Reading the interface of a minibinder against a DUF3224 protein

A binder at this site must fit helices against beta strands that mix aromatic and aliphatic side chains with charged ones, covering the greasy parts while giving polar groups suitable partners. The target is a DUF3224 domain-containing protein from Actinomycetota, and the binder has 74 residues. The structures and the effect of each edit are inferred by computation, not measured.

Target sequence: MASEGARLYRPGHACARHRASEGRPGDRRPTGRVARPRRQRRRTACVVPRASATFVNTSYDEEPYDDRDGTVLGRIHIARTFTGDLEGESSAELLTARTETGAAAYVALDRIAGRLRDRAGSFVLAHHGTITAAGSENAASVVPDSGTGELAGLRGRGSISVAEDGTHVLMLDYEFDR

Starting binder: GKEEMERKVEELYEEIKREMKNMSPEEFQRKFEEFMELSSKFGRENPGSPAGSIMEDFELNEMFQNVQRKRRRQ

This is the structural model for those sequences.
Amino acid sequence: MASEGARLYRPGHACARHRASEGRPGDRRPTGRVARPRRQRRRTACVVPRASATFVNTSYDEEPYDDRDGTVLGRIHIARTFTGDLEGESSAELLTARTETGAAAYVALDRIAGRLRDRAGSFVLAHHGTITAAGSENAASVVPDSGTGELAGLRGRGSISVAEDGTHVLMLDYEFDR
Amino acid sequence: GKEEMERKVEELYEEIKREMKNMSPEEFQRKFEEFMELSSKFGRENPGSPAGSIMEDFELNEMFQNVQRKRRRQ
């Protein structure tokens, strides 16, 4: 999963999209010299804010519901607390499958309530992962239109990683659709 | 018994976590495969136990991916 949100080298998140392209701005009087490629142009379209938050599980409850043919299906309820660029709490429901070899997968809906940077509200992440002995991957996205309060219009994609010390980190590239 | 197998799963998890910084990718893969088999057997026979959760498998693999990434960036 690569949430590689393109980091377009520009500083400032101005997304200067309103201007006139370019064009001729009419021309205003020169306020300076030539404009070198600057930080600005890429702001409008290419820079996606990125949030990083750590989290811990504050409760965990797992229950199998189907154990047939070598693959066990289950449900997991997890409560979490996030700190960092996202601060708040969440309740996640997962459905899982685990096979005889240990290969496994989960899908999840995680309702998060709190504050993303300076905006308060709630939203839902849809999340999934798979793992085999050869490796794992996971991906998450904000359920469109699930944002409430100051998070109305939130869209985003992200993933979870785990640091060497076991700390779980959610990375989220996000924007608001206004 | 159940308690003895649970302890073996937990011990292998902690061993891998403790030693992964010094493992090559191949050494990790062998130990991880061993853990996945043991964890899966325990979890299927003992549903609801915290040991044997698939989340531990994801945790160990993602921790090792982070170790690998750090080696390349450092």

Problem. The first variant changes Ile54 to Lys in the binder's third helix, where isoleucine rests against target Thr96, Arg98 and Ala104. Where does its predicted binding land relative to the starting design?

Solution. Far below it, with no reliable pose. Lysine probably brings a poorly solvated positive charge into a packed spot beside the target's arginine.

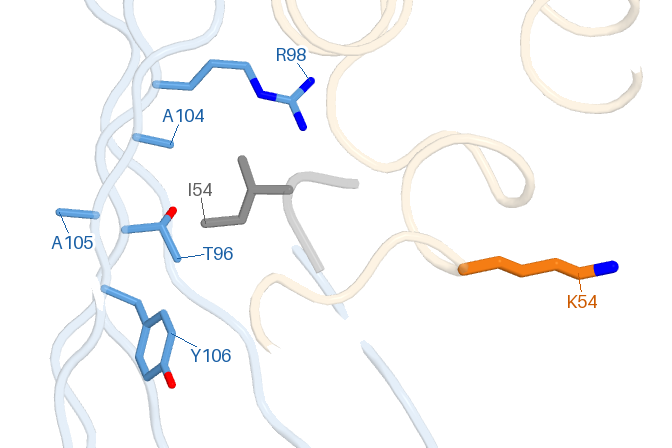
Ile54 to Lys, overlaid on the earlier pose near target Thr96, Arg98 and Ala104, with the old side chain gray, the new one orange and target residues blue. In every panel, a dashed line is a polar contact in that particular model; the description keeps to bonds found in a majority of the models.

Problem. Binder Gly43, in the second helix, only grazes target Arg98. Is Gly43 to Lys enhancing, neutral or detrimental for predicted affinity?

Solution. Enhancing, and the edit is carried forward. Lys43 lies against target Glu62, while binder Glu62 gains a hydrogen bond to target Ser136. A long, positive side chain plausibly suits its acidic neighbor, and replacing glycine may steady the helix.

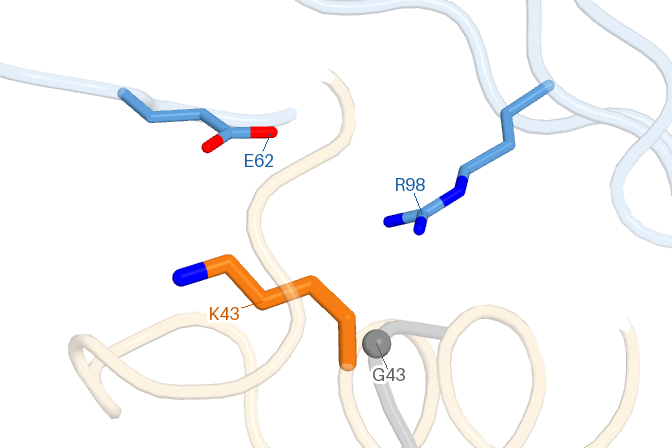
Gly43 to Lys, with target Glu62 and Arg98.

Problem. In the third helix, binder Glu62 hydrogen-bonds to target Ser136 and touches Val162, while binder Met63 contacts target Val162 and Gly166. Is predicted binding preserved with Glu62 to Ile and Met63 to Tyr?

Solution. No, it is greatly reduced, and the pose is uncertain. Isoleucine cannot make that hydrogen bond, and tyrosine may be too bulky, but neither edit is tested alone.

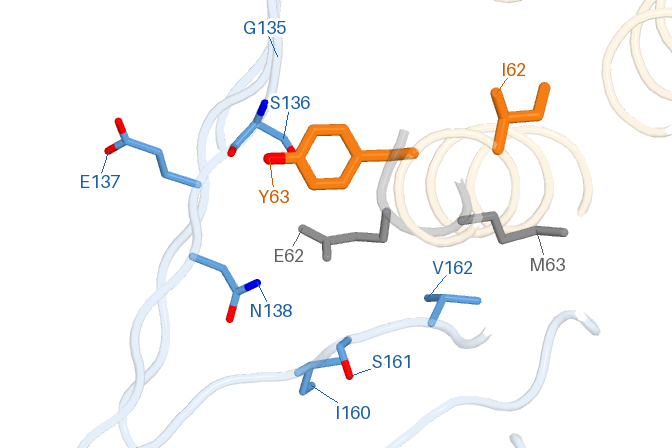
Glu62 to Ile and Met63 to Tyr, overlaid on the earlier pose near target Ser136 and Val162.

Problem. Binder Met55, in the third helix, lies against target Tyr60 and Tyr106. Does Met55 to Glu impair predicted binding?

Solution. No, it stays about level, and Met55 is retained. Glutamate keeps the contact with Tyr60, forms a salt bridge with target Arg7 and hydrogen-bonds to target Asn57. These polar gains may offset losing Tyr106.

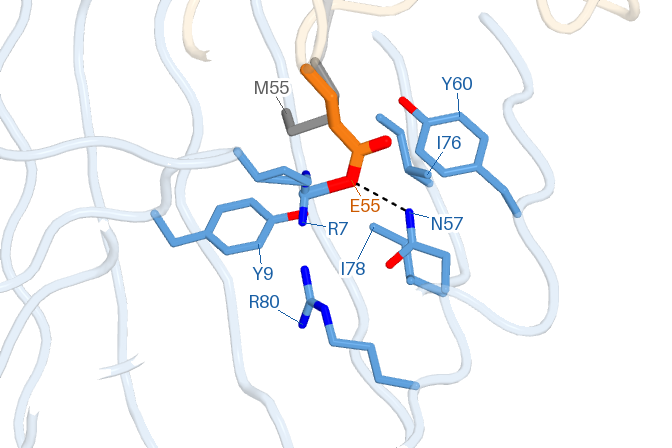
Met55 to Glu, with target Arg7, Asn57 and Tyr60.

Problem. Binder Lys43 leans on target Glu62. Can Lys43 to Ile be regarded as beneficial for modelled engagement of the target?

Solution. No, it is strongly detrimental. Ile43 finds no lasting partner, and binder Ile54 and Met55 lose contact with target Arg98 and Tyr106, respectively. A branched, uncharged side chain seems a poor match here and may disturb the neighboring packing.

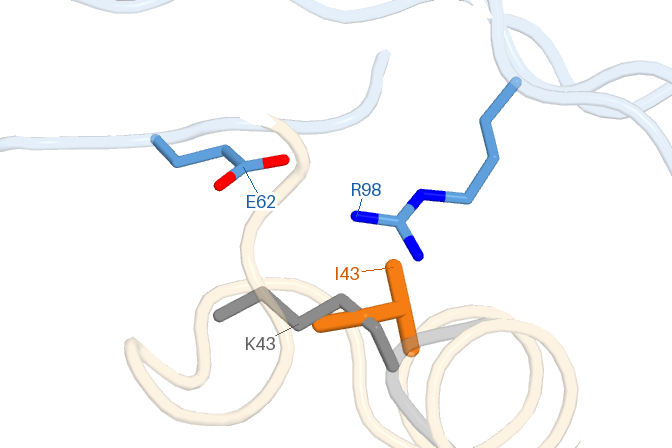
Lys43 to Ile, with target Glu62 and Arg98.

Problem. Binder Glu37, in the second helix, brushes target Glu100 and Thr101. In the third, Met55 contacts target Tyr60 and Tyr106, and Asp57 forms a salt bridge with target Arg98. Do Glu37 to Asp, Met55 to Phe and Asp57 to Glu make a weaker predicted binder?

Solution. Yes, weaker. Asp37 remains peripheral and Glu57 keeps the bridge, while Phe55 trades Tyr106 for target Ile78 and Leu94. Binder Ser39 and Ser40 lose contacts with Arg98, which may contribute, though no single edit can be blamed.

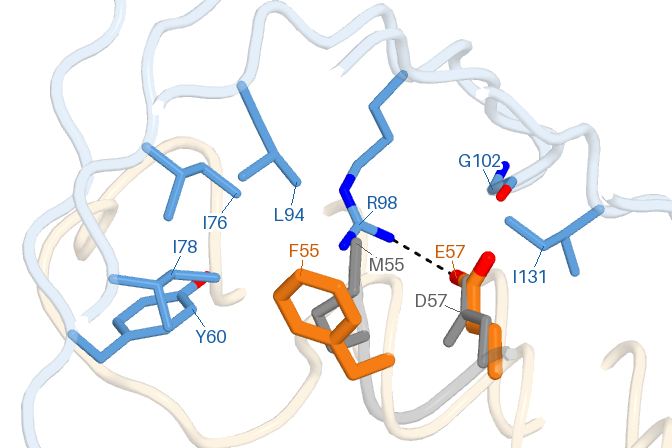
Met55 to Phe and Asp57 to Glu, with target Tyr60, Ile78, Leu94 and Arg98.

Problem. Along the binder's third helix, Asn61 touches target Gly135 and hydrogen-bonds to Ser136, Val67 rests on target Glu164, and Lys70 forms a salt bridge with that glutamate. Where do Asn61 to Asp, Val67 to Thr and Lys70 to Tyr put predicted binding relative to the best design so far?

Solution. Far below it, without a dependable pose. Removing a positive partner for Glu164 while adding a negative charge may be costly, but the three effects cannot be separated.

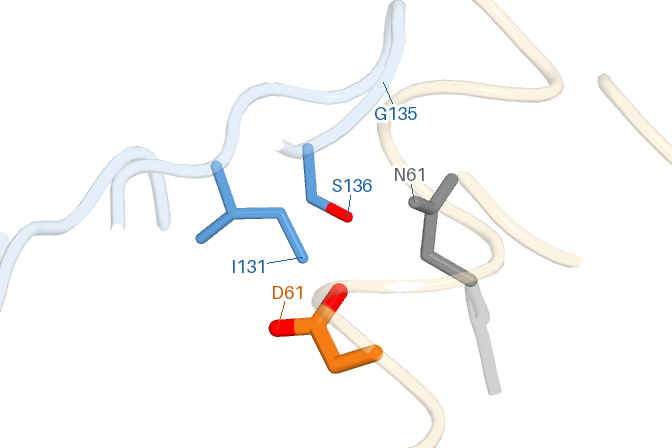
Asn61 to Asp, overlaid on the earlier pose near target Ile131, Gly135 and Ser136.

Problem. Binder Lys43 contacts target Glu62, and binder Asp57 pairs with target Arg98. How should Lys43 to Asp with Asp57 to Ala be classified for predicted affinity?

Solution. Strongly detrimental. The pose shifts, Ala57 merely skims target Ile131, and binder Met36 leaves target Ile131, Thr132 and Ala133. Asp43 takes over the bridge to Arg98 but sits near the like charge of target Glu62. Repulsion and the loss of the original bridge could both matter.

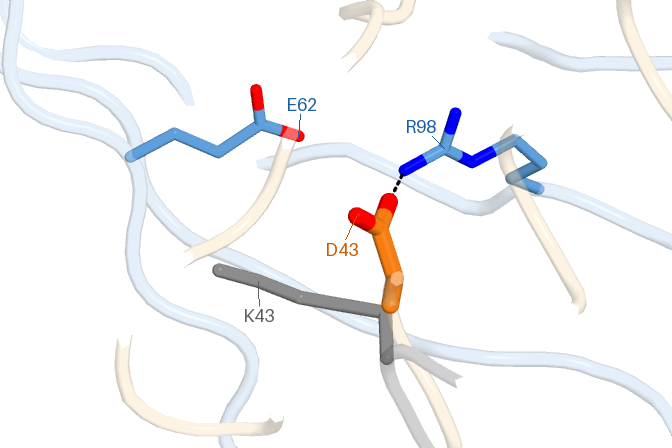
Lys43 to Asp, with target Glu62 and Arg98.

Problem. Binder Phe58, in the third helix, nestles among target Tyr106, Gly129, Thr130, Ile131 and Ser136, while Lys43 meets target Glu62. Does predicted binding survive Lys43 to Asp with Phe58 to Trp?

Solution. No, it drops sharply, and no trustworthy pose emerges. Tryptophan may overfill the space, but Asp43 also appears in the previous poor variant and could explain the drop.

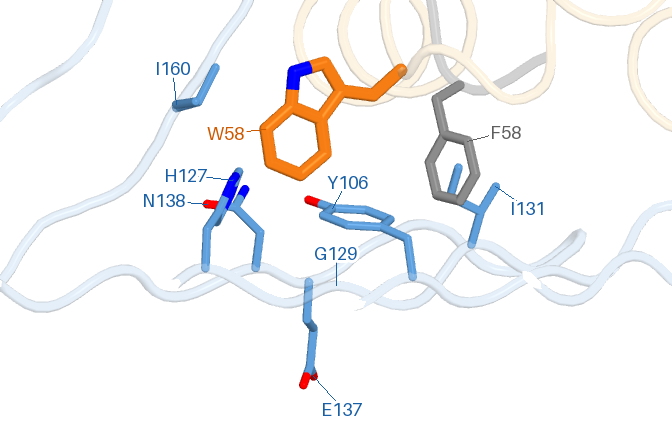
Phe58 to Trp, with target Tyr106, Gly129 and Ile131.

Problem. Binder Ser39, in the second helix, hydrogen-bonds to target Arg98, and Phe58 spans the patch from target Tyr106 to Ile131 and Ser136. Do Ser39 to His and Phe58 to Met impair predicted binding?

Solution. Yes, severely. His39 keeps the hydrogen bond, and Met58 keeps the old contacts except Tyr106. Losing the aromatic ring is a plausible cause, although the bulkier histidine cannot be ruled out.

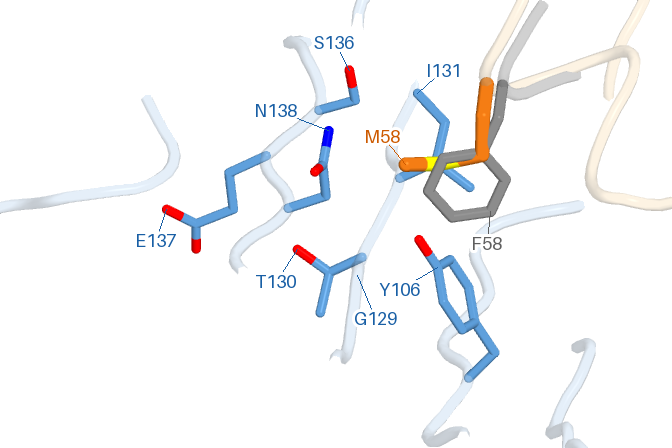
Phe58 to Met, with target Tyr106, Gly129, Thr130, Ile131 and Ser136.

Problem. Binder Pro50, in the loop before the third helix, has no stable target contact. Binder Asn61 touches target Gly135 and hydrogen-bonds to Ser136. Do Pro50 to Asn and Asn61 to Ser benefit modelled engagement?

Solution. Yes, and both are carried forward. Asn50 also lacks a steady partner, while Ser61 hydrogen-bonds to both the backbone and side chain of Ser136. A small hydroxyl may fit this strand more closely than an amide, though this variant does not isolate it.

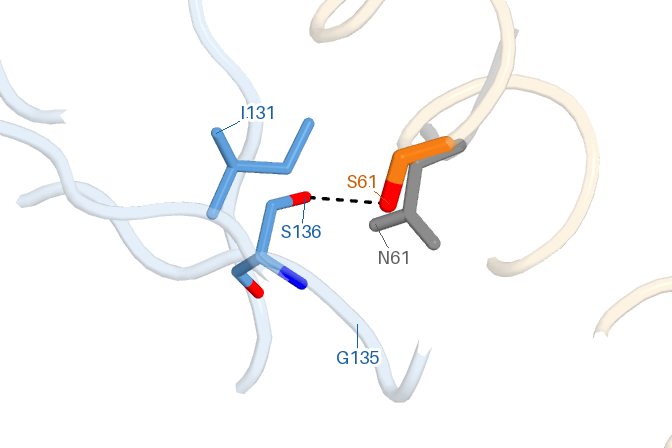
Asn61 to Ser, with target Ile131, Gly135 and Ser136.

Problem. Binder Met36, in the second helix, covers target Gly102, Ile131, Thr132 and Ala133. In the third, Ile54 contacts target Arg98 and Ala104, and Gln65 hydrogen-bonds to the backbone of target Ser136. Do Met36 to Leu, Ile54 to Leu and Gln65 to Lys weaken predicted binding?

Solution. No, it is essentially unchanged, and the edits are not kept. Leu36 loses Ile131, but Leu54 reaches it, along with target Ile76, Thr96 and Arg98. Lys65 maintains the backbone bond. The swaps broadly preserve hydrophobic or hydrogen-bonding character, which may explain the tolerance.

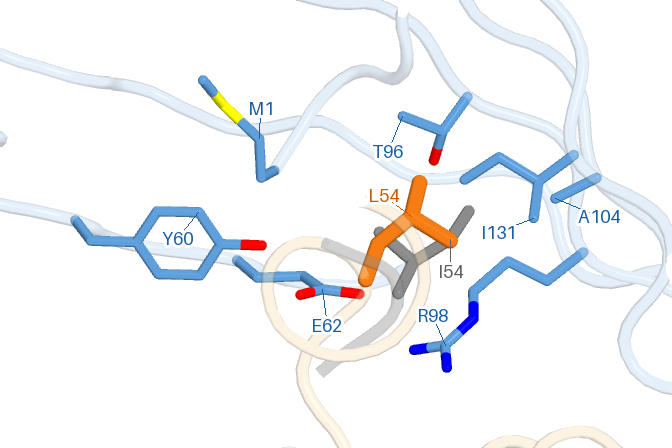
Ile54 to Leu, with target Thr96, Arg98, Ala104 and Ile131.

Problem. In the binder's second helix, Glu33 touches target Ala133, while Ser40 contacts target Arg98 and hydrogen-bonds to the Thr99 backbone. Binder Ser53, in the loop, hydrogen-bonds to target Tyr60. How do Glu33 to Ala, Ser40 to Ala and Ser53 to Leu compare in predicted binding with the best design so far?

Solution. They rank above it, and all three are carried forward. Ala33 makes only glancing contact, Ala40 stays against Arg98, and Leu53 rests on Tyr60. New backbone hydrogen bonds join binder Glu37 to target Thr101 and binder Ile54 to target Glu62. Leucine against an aromatic ring and helix-favoring alanines may jointly improve the fit.

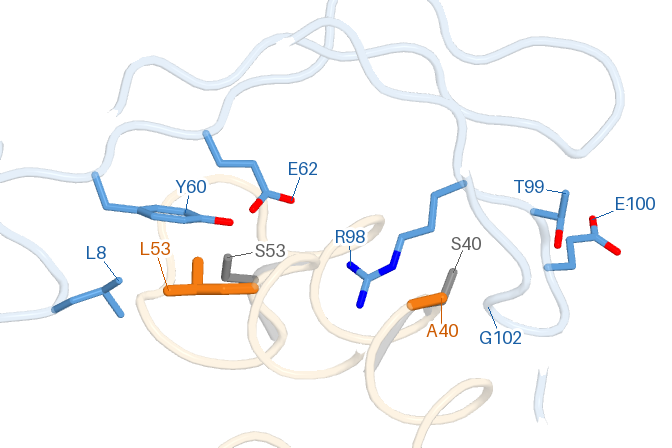
Ser40 to Ala and Ser53 to Leu, with target Tyr60, Arg98 and Thr99.

Problem. Binder Asn50 has no regular target partner, while Met55 contacts target Tyr60 and Tyr106. Is Asn50 to Pro with Met55 to Gln enhancing, neutral or detrimental for predicted affinity?

Solution. Detrimental. Pro50 makes no steady contact. Gln55 keeps Tyr60 and hydrogen-bonds to target Asn57, but loses Tyr106. Unlike the earlier glutamate, it gains no salt bridge that might compensate.

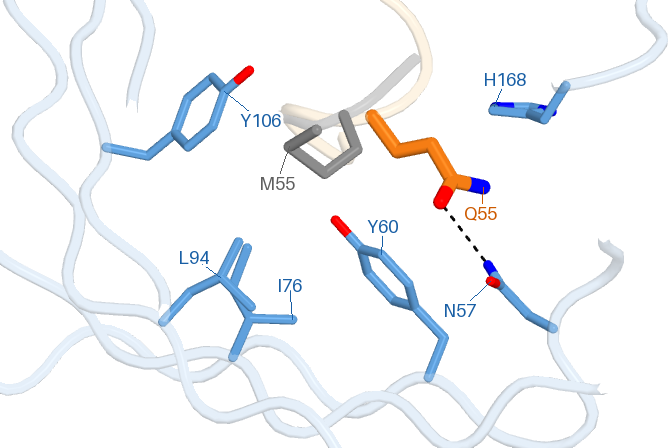
Met55 to Gln, with target Asn57, Tyr60 and Tyr106.

Problem. This variant changes only Asn50 to Pro, at that loop position with no lasting target contact. Is predicted binding preserved?

Solution. Yes, essentially, and Asn50 stays. Proline also finds no partner, and the loss of two contacts elsewhere, including that of binder Lys43 with target Glu62, has little effect. This points to Gln55 for the preceding decline and suggests that Ser61 drove the earlier gain.

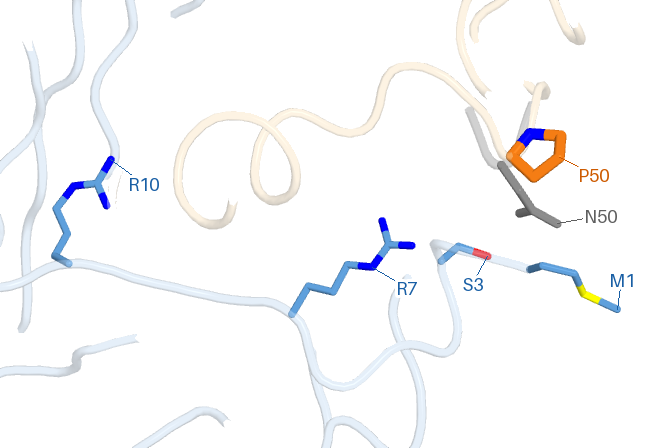
Asn50 to Pro, with target Met1, Ser3, Arg7 and Arg10.

Problem. Binder Met36 lies across target Gly102, Ile131, Thr132 and Ala133. Does Met36 to Leu alone impair predicted binding?

Solution. No, it is left about the same, and Met36 remains. Leucine keeps every contact except Ile131, so either hydrophobic side chain seems to cover this surface adequately.

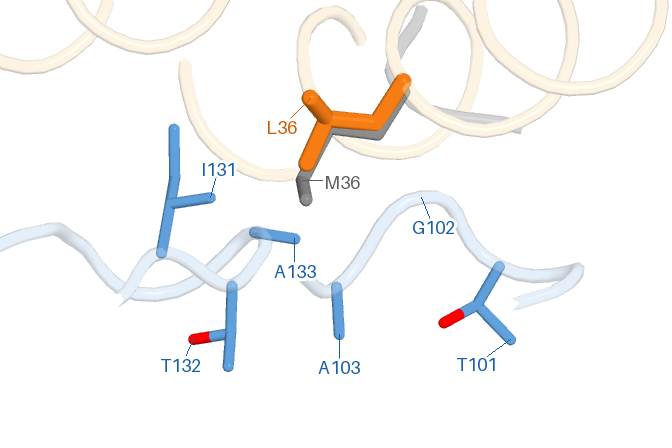
Met36 to Leu, with target Gly102, Ile131, Thr132 and Ala133.

Problem. Binder Leu53 rests on target Tyr60, and Gln65 hydrogen-bonds to the backbone of target Ser136. Are Leu53 to Ser and Gln65 to Lys beneficial for modelled engagement?

Solution. No, they are detrimental. Ser53 hydrogen-bonds to Tyr60 and Lys65 keeps the backbone bond, but binder Ile54 loses its backbone bond to target Glu62. Since Lys65 appeared in a neutral variant, losing leucine is the likelier cause, though this is not isolated.

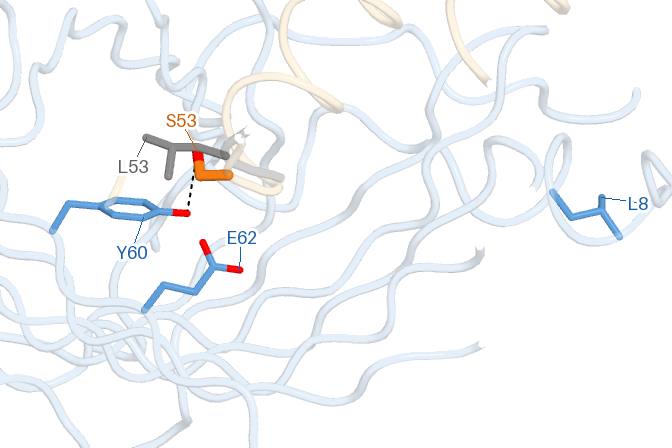
Leu53 to Ser, with target Leu8, Tyr60 and Glu62.

The best design overall carries Glu33 to Ala, Ser40 to Ala, Gly43 to Lys, Pro50 to Asn, Ser53 to Leu and Asn61 to Ser. Its predicted binding is far better than that of the start, and its interface is modelled with confidence.

Final binder: GKEEMERKVEELYEEIKREMKNMSPEEFQRKFAEFMELSAKFKRENPGSNAGLIMEDFELSEMFQNVQRKRRRQ

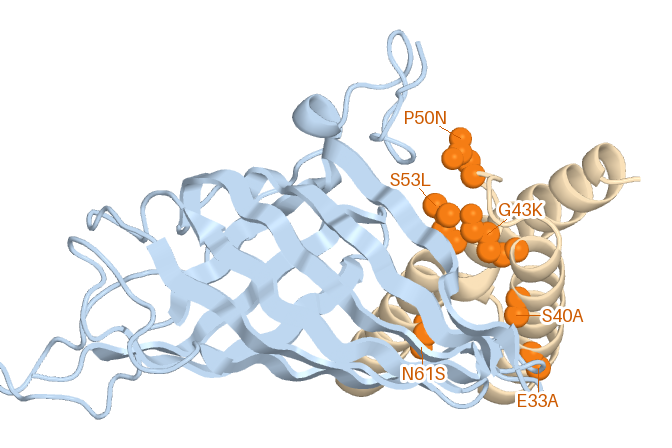
The final complex, with the target pale blue, the binder pale orange and side chains that differ from the start as orange spheres.

The predictions favor a hydrophobic center on the binder: Leu53 against target Tyr60, isoleucine or perhaps leucine at 54 beside target Thr96 and Arg98, and Phe58 between target Tyr106 and Ile131. Binder position 55 suits methionine against the two tyrosines, or glutamate paired with target Arg7. Position 36 accepts methionine or leucine, and position 50 accepts asparagine or proline.

Around this center, the favored design places Lys43 by target Glu62, Ser39 and Asp57 by target Arg98, Ser61 and Glu62 by target Ser136, and Lys70 by target Glu164, with alanines at 33 and 40. Apart from Lys43, the support for these comes from combined edits. The clearest choices to avoid are lysine at 54 and isoleucine at 43. Grouped edits also caution against aspartate at 43, replacing Phe58, and removing the binder's polar partners for target Arg98, Ser136 and Glu164.